# Side-chain swaps in a minibinder for vitamin D-binding protein

The target is the albumin domain of rat vitamin D-binding protein.

Target sequence: LLLLTTMSNRVCSQYAAYGKEKSRMSHLIKLAQKVPTANLEDVLPLAEDLTEILSRCCKSTSEDCMARELPEHTLKICGNLSKKNSKFEECCYETTPMGIFMCSYFMPTAEPLQLPAIKLPTSKDLCGQSATQAMDQYTFELSRRTQVPEVFLSKVLDTTLKTLRECCDTQDSVSCFSTQSPLMKR

Starting binder: DEKIEDYITDDEFKELHRLIFIKIAREPDDDELSEEEAARKARRIAQALIEIFELIQKVKDRKAAAQ

The predicted pose of the binder on its target:
């Protein structure tokens, strides 16, 4: 009960500070840094599922909301990640859903992989119907390549993606994207 | 304990932003780089990693000194 209450207060404090969309992004960034060897399709559903649980439980008066939601969530954690990462496999030996969740939640960032550089998103990527998917892919790829603390990385992503998305409302979004490139500001 | 972002200056954040993109972002025509150009790029990336480490450590030290 004390552990459940303490953990609920921690995750709900962060959810209240960020709101739903930033919480989703934050969880995606953190998972990408914990298991850089996974794919987006392994981690994005977990970030989305946790965010939906928090959207329900953080406004609930029920003391056991998280306890009811965590069993299914932790099955998804283990189903998606235990065979992809030995540290998550170890987490999935915890005896309770709260134990599994805490093991996952407090897992430190991993050593970044040596992966090829990624391109900034293009106007085609960010101005089309698949903008959310493109932003999530970019967020994941950038996050799994670095150990920069999440709070700084999320601000970098917010600044960059917001600025580039604003180009979609201009007459020449391709030129706008070029002009707004952070690499030009060396 | 989680308020490290309060200890970074605006100028430091702009520099961190730039350094992250040097490390990660692929420049146009990277596939066509000469051996010399690739070596220069590798040195730029290595220097950016050092600068990111130093910048983050400076911010951490600033937070520790304030506490």
């Amino acid at each position: 009960l004390l552990l459940l209450t303490t953990m609920s207060n921690r995750v709900c404090s962060q959810y209240a500070a960020y709101g739903k969309e930033k919480s989703r992004m934050s969880h995606l960034i953190k998972l990408a840094q914990k298991v850089p060897t996974a794919n987006l399709e392994d981690v994005l559903p977990l970030a989305e599922d946790l965010t939906e649980i928090l959207s329900r439980c953080c406004k609930s008066t029920s003391e056991d909301c998280m306890a009811r939601e965590l069993p299914e969530h932790t099955l998804k954690i283990c189903g998606n990640l235990s065979k992809k990462n030995s540290k998550f496999e170890e987490c999935c030996y915890e005896t309770t859903p709260m134990g599994i969740f805490m093991c996952s939640y407090f897992m430190p960032t991993a050593e970044p992989l040596q992966l090829p550089a990624i391109k900034l998103p293009t106007s085609k990527d960010l101005c089309g119907q698949s903008a959310t998917q493109a932003m999530d892919q970019y967020t994941f790829e950038l996050s799994r390549r670095t150990q920069v603390p999440e709070v700084f990385l999320s601000k970098v992503l917010d600044t960059t993606l917001k600025t580039l998305r604003e180009c979609c409302d201009t007459q020449d979004s391709v030129s706008c994207f070029s002009t707004q490139s952070p690499l030009m500001k060396r | 304990d989680e308020k490290i972002e309060d200890y970074i200056t605006d100028d430091e954040f702009k520099e961190l932003h730039r350094l992250i993109f040097i490390k990660i972002a692929r420049e146009p025509d990277d596939d066509e780089l000469s051996e010399e150009e690739a070596a220069r790029k590798a040195r730029r990336i290595a220097q950016a990693l050092i600068e990111i480490f130093e910048l983050i450590q400076k911010v951490k030290d600033r937070k520790a000194a304030a506490q």

All structures and binding outcomes here are computer predictions, not measurements.

## I4->L, E5->I, F21->Y and I56->V

Binder residues I4, E5 and I56 surround the target's F152, with E5 also reaching V151. In helix 2, F21 lies against target L120, Y138, V156, T160, P182 and L183. What follows from swapping all four?

Result: Predicted binding rises sharply, and this mutant becomes the working design. L4 and V56 add target P149, and I5 adds K155, while Y21 keeps only L120 and P182. A more hydrophobic cover around F152 may explain the gain, though no swap can be credited alone.

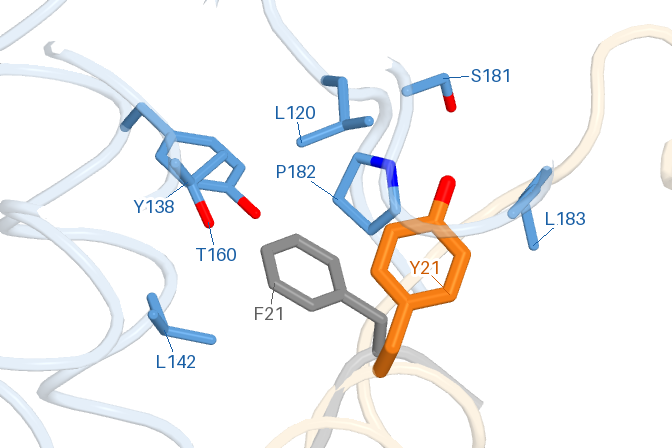
F21->Y, with the old side chain gray, the new one orange, and target residues including L120, Y138 and P182 blue. The close-ups each come from a single predicted structure, whose polar contacts are dashed; the text counts only contacts that most of the models share.

## E2->P and F53->K

The binder's E2, at the start of helix 1, grazes target Q14, Y18 and V151. F53, in helix 3, has no lasting partner. Do proline and lysine make a difference?

Result: The predicted effect is positive, and both swaps are kept. P2 only brushes the target and K53 has no settled contact here, so the contacts leave the gain unexplained.

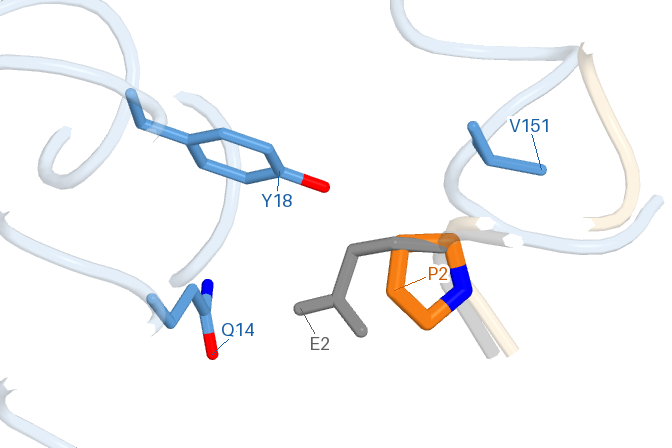
E2->P beside target Q14, Y18 and V151.

## D1->W, L4->V, L16->Y and E27->W

Binder L4 and L16 both touch target F152, and L4 also meets P149. D1 skims target V151, while E27 forms a salt bridge with target K185. How do three aromatics and a valine fare?

Result: This mutant is predicted to bind worse and is dropped. Y16 hydrogen-bonds to the F152 backbone, but V4 loses P149, and W27 trades the salt bridge for contact with target R186. Either loss could contribute.

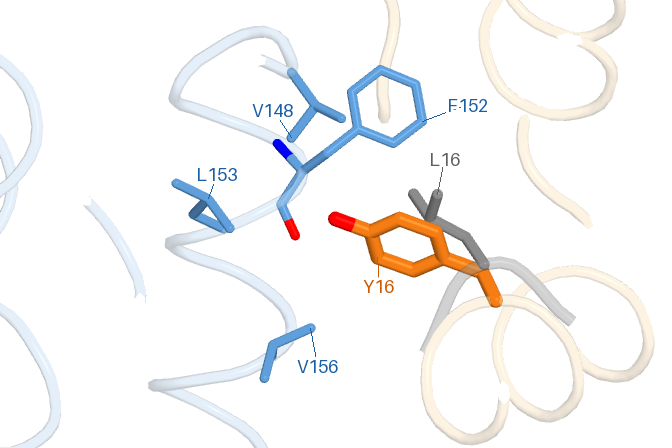
L16->Y among target V148, F152, L153 and V156.

## I8->V, Y21->Q and K60->V

The binder's loop residue I8 rests on target F152, Y21 currently meets target L120 and K185, and K60 grazes target P149. What happens with glutamine at 21 and valine at the others?

Result: Computed binding falls steeply, so the working design stands. V8 still reaches F152, but Q21 leaves L120 for target P182, and binder K23 and I24 let go of target R145. A loosened end of helix 2 is a plausible cause.

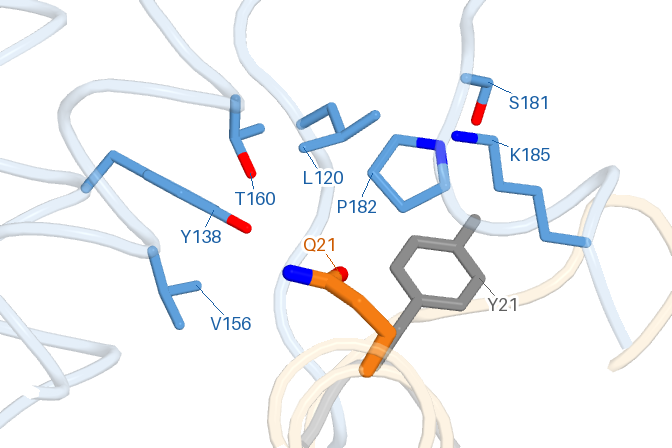
Y21->Q with nearby target residues, including L120, P182 and K185.

## K23->V and I24->L

Binder K23 hydrogen-bonds to the backbone of target R145. I24 nestles against target I118, L142 and R145, and bonds backbone to backbone with I118. Do valine and leucine suit this end of helix 2?

Result: By the model, the mutant is less likely to bind, and it is set aside. L24 keeps its backbone bond and reaches target L120. V23 touches R145 without a hydrogen bond, and binder H17 loses its bond to target T160. These losses may matter, but neither swap is isolated.

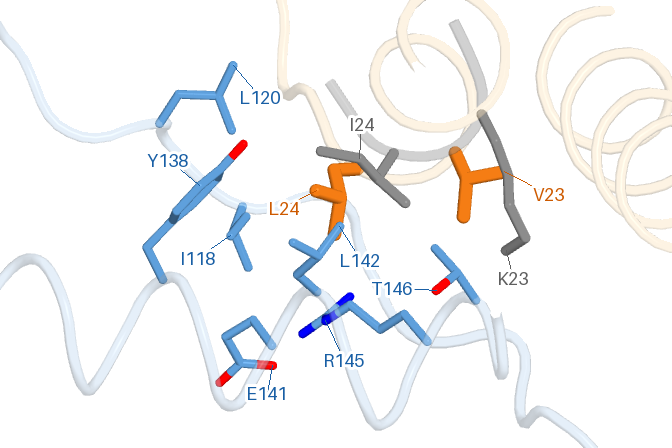
K23->V and I24->L near target I118, L120, L142 and R145.

## H17->Q, I24->L and I45->R

Binder H17 touches target V156 and T159 and hydrogen-bonds to T160. I24 sits against target I118, L142 and R145, while I45 in helix 3 has no regular partner. How does leucine at 24 do in this company?

Result: Computed binding goes up, and all three swaps join the working design. Q17 makes only glancing contact, L24 again reaches target L120, and R45 meets target A117. Binder I20 shifts onto target L142 and L183, so helix 2 may be seated better. Since L24 appears in both a loss and a gain, the accompanying swaps probably matter.

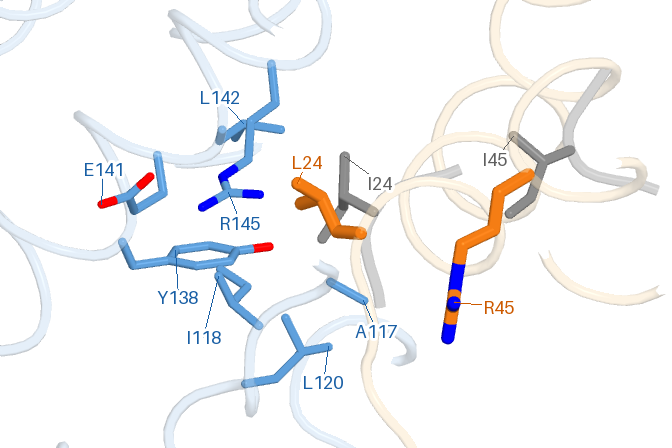
I24->L and I45->R near target A117, I118, L120 and L142.

## D6->E, R26->K and E27->D

In the loop after helix 2, binder R26 lies along target A117 and I118, sharing a backbone hydrogen bond with I118. E27 brushes target R186, and D6 has no stable contact. Do swaps that preserve charge matter?

Result: Predicted binding is about the same, and none is kept. K26 reproduces the arginine's contacts, probably because a backbone bond needs no particular side chain.

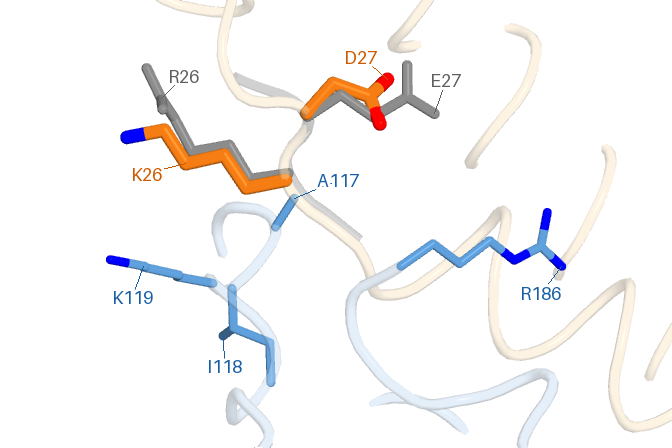
R26->K and E27->D with target A117, I118, K119 and R186.

## F13->W, K23->L, L24->I and V56->M

Binder F13 leans on target K155 and V156, and K23 now only skims target Q114, R145 and T146. L24 contacts target L120, L142 and R145, while the binder's own V56 meets target P149 and F152. What do these hydrophobic replacements bring?

Result: The predicted effect is neutral, leaving the working design unchanged. W13 adds F152, while binder V59 loses it. I24 and M56 keep their predecessors' partners, suggesting some freedom in hydrophobic shape.

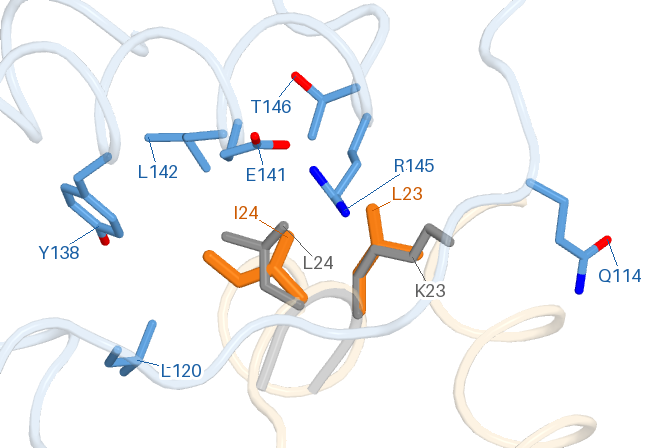
L24->I and K23->L near target L120, L142, R145 and T146.

## F13->E and K23->S

The ring of binder F13 covers target K155 and V156, while K23 lies at the fringe near target R145. Can glutamate, opposite in charge to K155, and a small serine take their places?

Result: The mutant is predicted to bind far worse and is discarded. E13 does form a salt bridge with K155, plus a hydrogen bond to target T159, but it leaves target V156. S23 has no lasting contact. The polar bonds probably fail to repay the lost hydrophobic cover, although serine may share the blame.

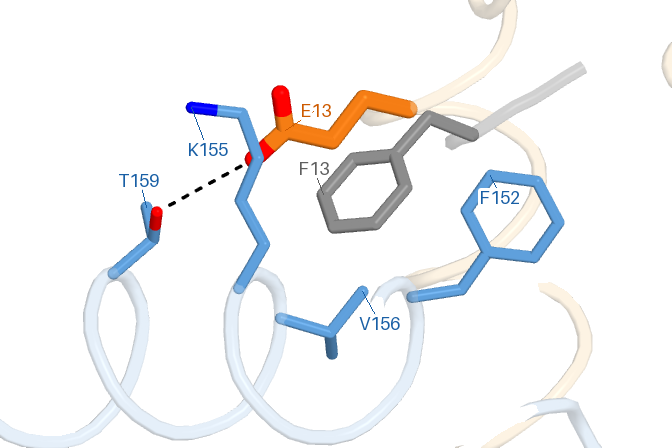
F13->E facing target F152, K155, V156 and T159.

## Y21->V

Binder Y21 now touches target L120, L183 and R186. What if a small branched side chain replaces the ring?

Result: Computed binding hardly moves, and tyrosine stays. V21 retains only L183, while binder K14 and Q17 pick up hydrogen bonds with R186. The ring appears dispensable here.

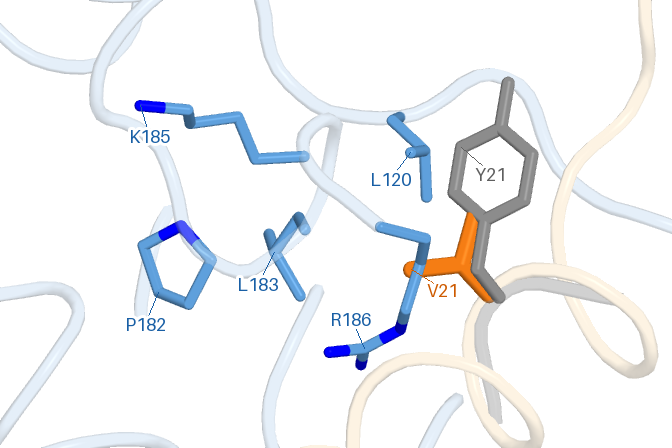
Y21->V near target L120, L183 and R186.

## K23->V

Binder K23 makes only passing contact with target Q114, R145 and T146. How does valine behave as the sole swap?

Result: The predicted effect is slightly positive, and V23 enters the working design. It merely grazes R145 and T146, but binder I20 gains target T146 and V148, so the benefit may be indirect. When valine was tried earlier, it cost K23's hydrogen bond, which this time was already absent.

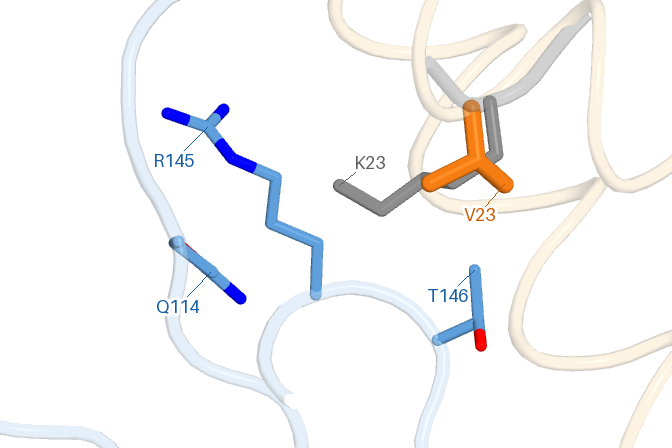
K23->V beside target Q114, R145 and T146.

## P2->E and R26->K

Binder P2 brushes target V151, and R26 lines target A117 and I118. What comes of restoring glutamate at 2 alongside lysine at 26?

Result: The model finds binding about equally likely, so neither is adopted. E2 settles against V151, and K26 preserves the backbone bond. Proline seems unnecessary in this setting.

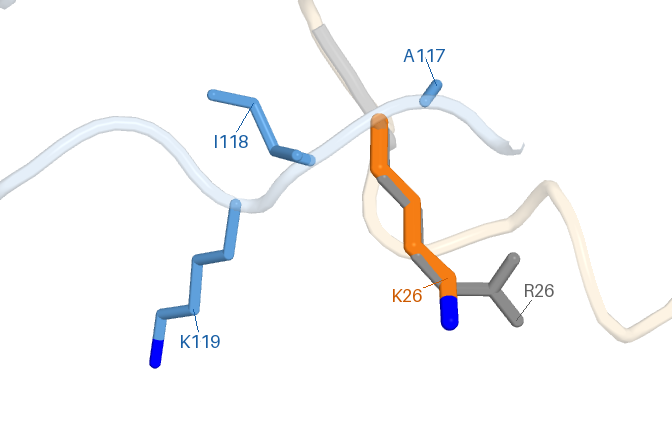
R26->K alongside target A117, I118 and K119.

## I8->W and K53->Y

Binder I8 touches target F152. K53 has by now found a salt bridge with target E111 and contact with P112. Do large aromatics fit these places?

Result: The predicted effect is strongly negative, and both are rejected. Y53 gives up E111 and P112 for a hydrogen bond to the backbone of target Q147. W8 still meets F152, but binder L16 loses target V148 and F152, and L4 loses target P149. Crowding by tryptophan, the missing salt bridge, or both could be responsible.

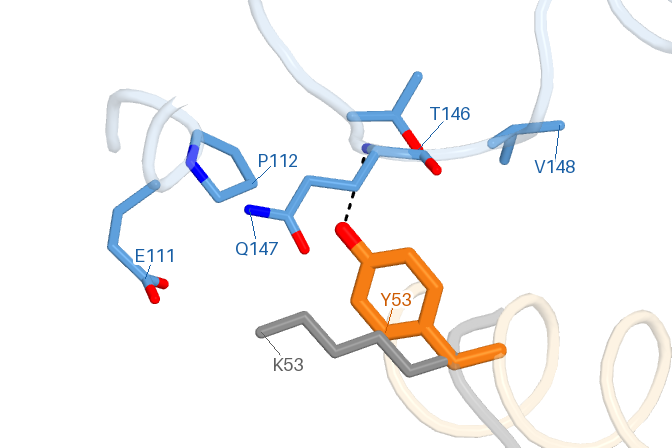
K53->Y near target E111, P112 and Q147.

## P2->E, R26->K and K60->R

Binder P2 skims target V151, R26 holds target A117 and I118, and K60 has no consistent partner. Does adding arginine at 60 alter how the other two swaps fare?

Result: Computed binding stays roughly level, and the working design is retained. K26 keeps the loop contacts, while R60 only grazes target P149, probably too lightly to matter.

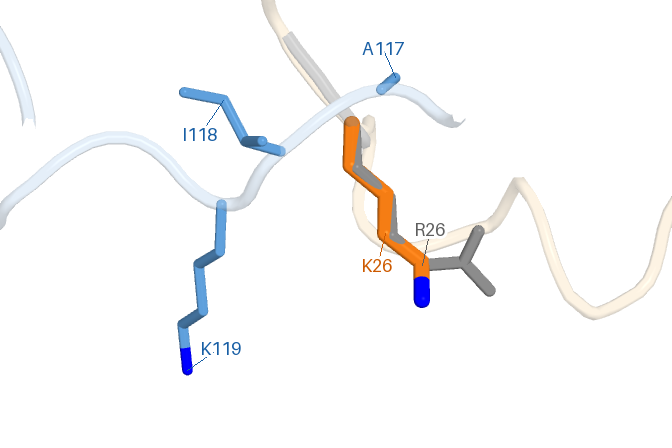
R26->K in this mutant, with target A117, I118 and K119.

## R26->K

Binder R26 touches target A117 and bonds to the I118 backbone. What does lysine do here by itself?

Result: It is predicted to bind about as well, and arginine remains. K26 keeps the bond and adds target K119, so the two basic residues look interchangeable.

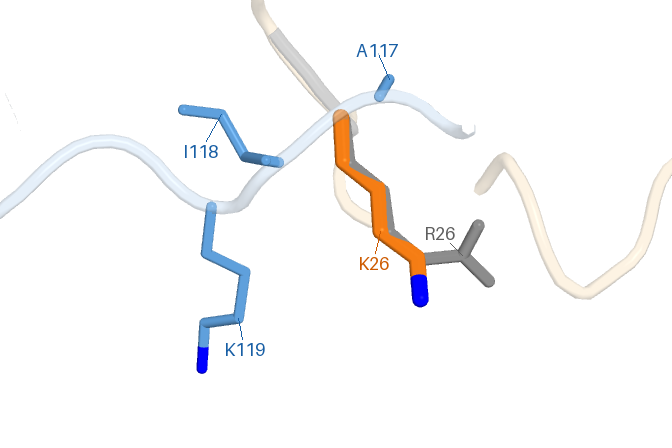
R26->K alone, beside target A117, I118 and K119.

## I5->A, Y21->H, R26->L and L33->D

Binder I5 spans target V151, F152 and K155, Y21 meets target L120, and R26 pairs with target I118. Loop residue L33 has no regular contact. Where does this combination lead?

Result: Computed binding goes down, and nothing is carried forward. A5 no longer reaches K155, H21 only brushes its neighbors, and L26 loses the backbone bond to I118. That bond is a reasonable suspect, though the four swaps cannot be separated.

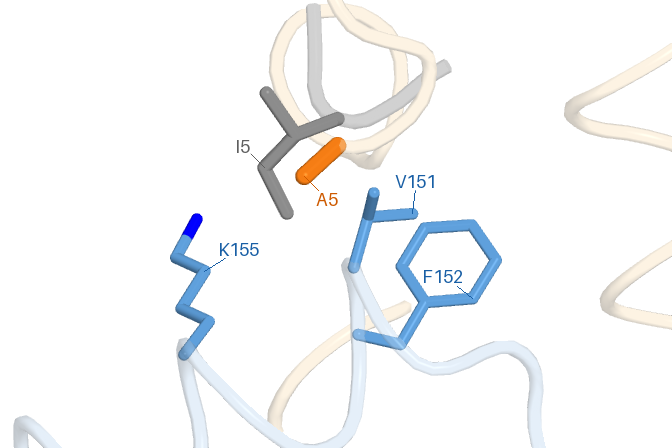
I5->A opposite target V151, F152 and K155.

## R26->N, A46->L and I50->K

Binder R26 lies against target A117 and I118, whereas A46 and I50 in helix 3 lack firm contacts. What happens when the loop position loses its charge and the helix gains one?

Result: There is little predicted effect, and the swaps are left behind. N26 maintains the backbone bond, L46 skims target Q114, and K50 finds no partner. Positive charge at 26 appears optional.

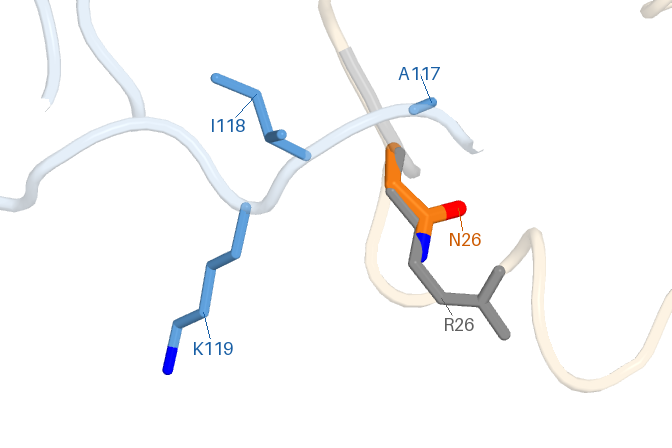
R26->N next to target A117, I118 and K119.

## I5->D and Y21->H

Binder I5 covers target V151, F152 and K155, and Y21 rests on target L120. How do more polar side chains compare?

Result: By the model, binding is about as likely as before, so the working design holds. D5 exchanges hydrophobic contact for a salt bridge with K155. H21 moves to target L183, K185 and R186, hydrogen-bonding to the K185 backbone. The new interactions may offset those lost.

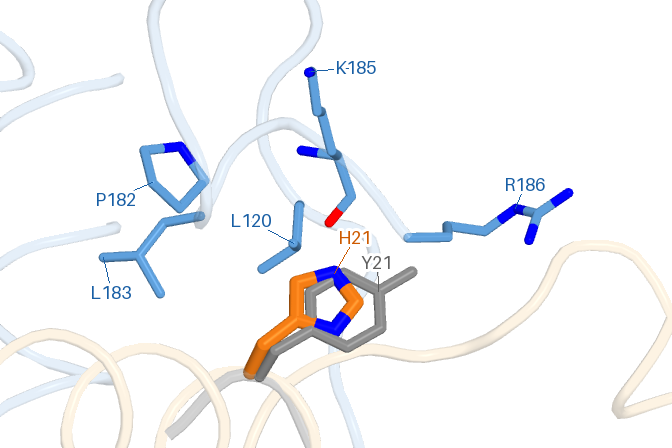
Y21->H among target L120, P182, L183, K185 and R186.

## R26->D

Binder R26 contacts target A117 and I118, close to the positively charged K119. Does reversing its charge matter?

Result: Computed binding is essentially unchanged, and the swap is not kept. D26 has the same partners and the same backbone bond, which suggests that the main chain does the work.

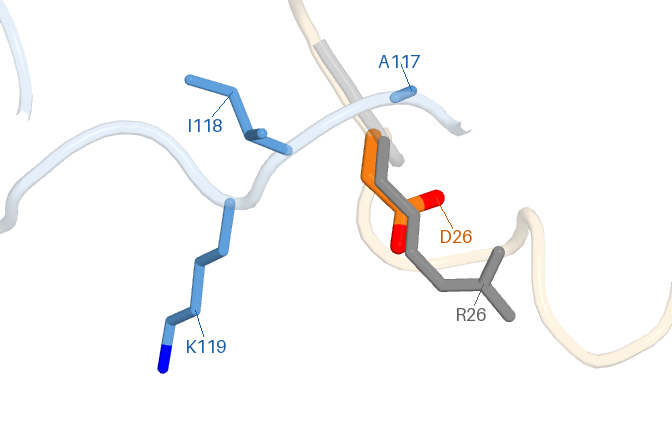
R26->D with target A117, I118 and K119.

## The resulting design and the target's preferences

The best design overall carries I4->L, E5->I, F21->Y, I56->V, E2->P, F53->K, H17->Q, I24->L, I45->R and K23->V. It is predicted to bind far better than the start, and its interface is modelled with confidence.

Final binder: DPKLIDYITDDEFKELQRLIYIVLAREPDDDELSEEEAARKARRRAQALIEIKELVQKVKDRKAAAQ

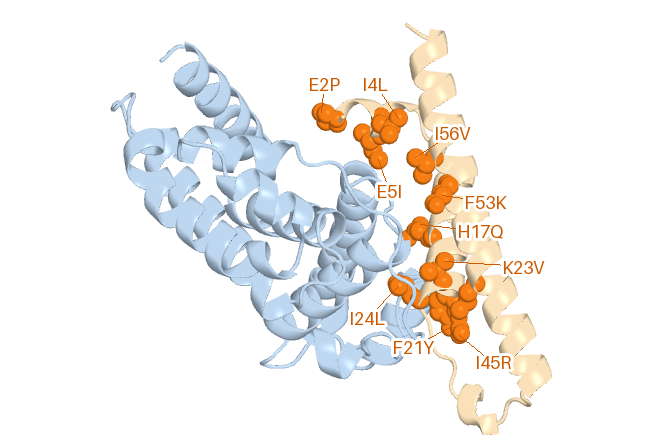
The final complex, with the target pale blue, the binder pale orange, and side chains that differ from the start as orange spheres.

The predictions favor a hydrophobic cradle for the target's P149 and F152, built from binder L4, I5, I8, L16, V56 and V59. Medium aliphatic side chains suit it, although aspartate at 5, paired with target K155, is tolerated in one mutant. Beside the cradle, an aromatic at binder position 13 covers target K155 and V156.

Further along, they favor aliphatic residues at binder positions 20 and 24 against target L142 and T146, with backbone hydrogen bonds from 24 and 26 to target I118. Position 26 accepts positive, neutral polar or negative side chains while that bond survives. Tyrosine or valine serves at 21, valine has a slight edge over lysine at 23 in the final setting, and lysine at 53 can pair with target E111.

The warnings come from combined swaps and are therefore less certain. The predictions lean against bulky aromatics at binder positions 8, 16 and 53, glutamate at 13, glutamine at 21, and changes that pull the binder's loop away from target I118.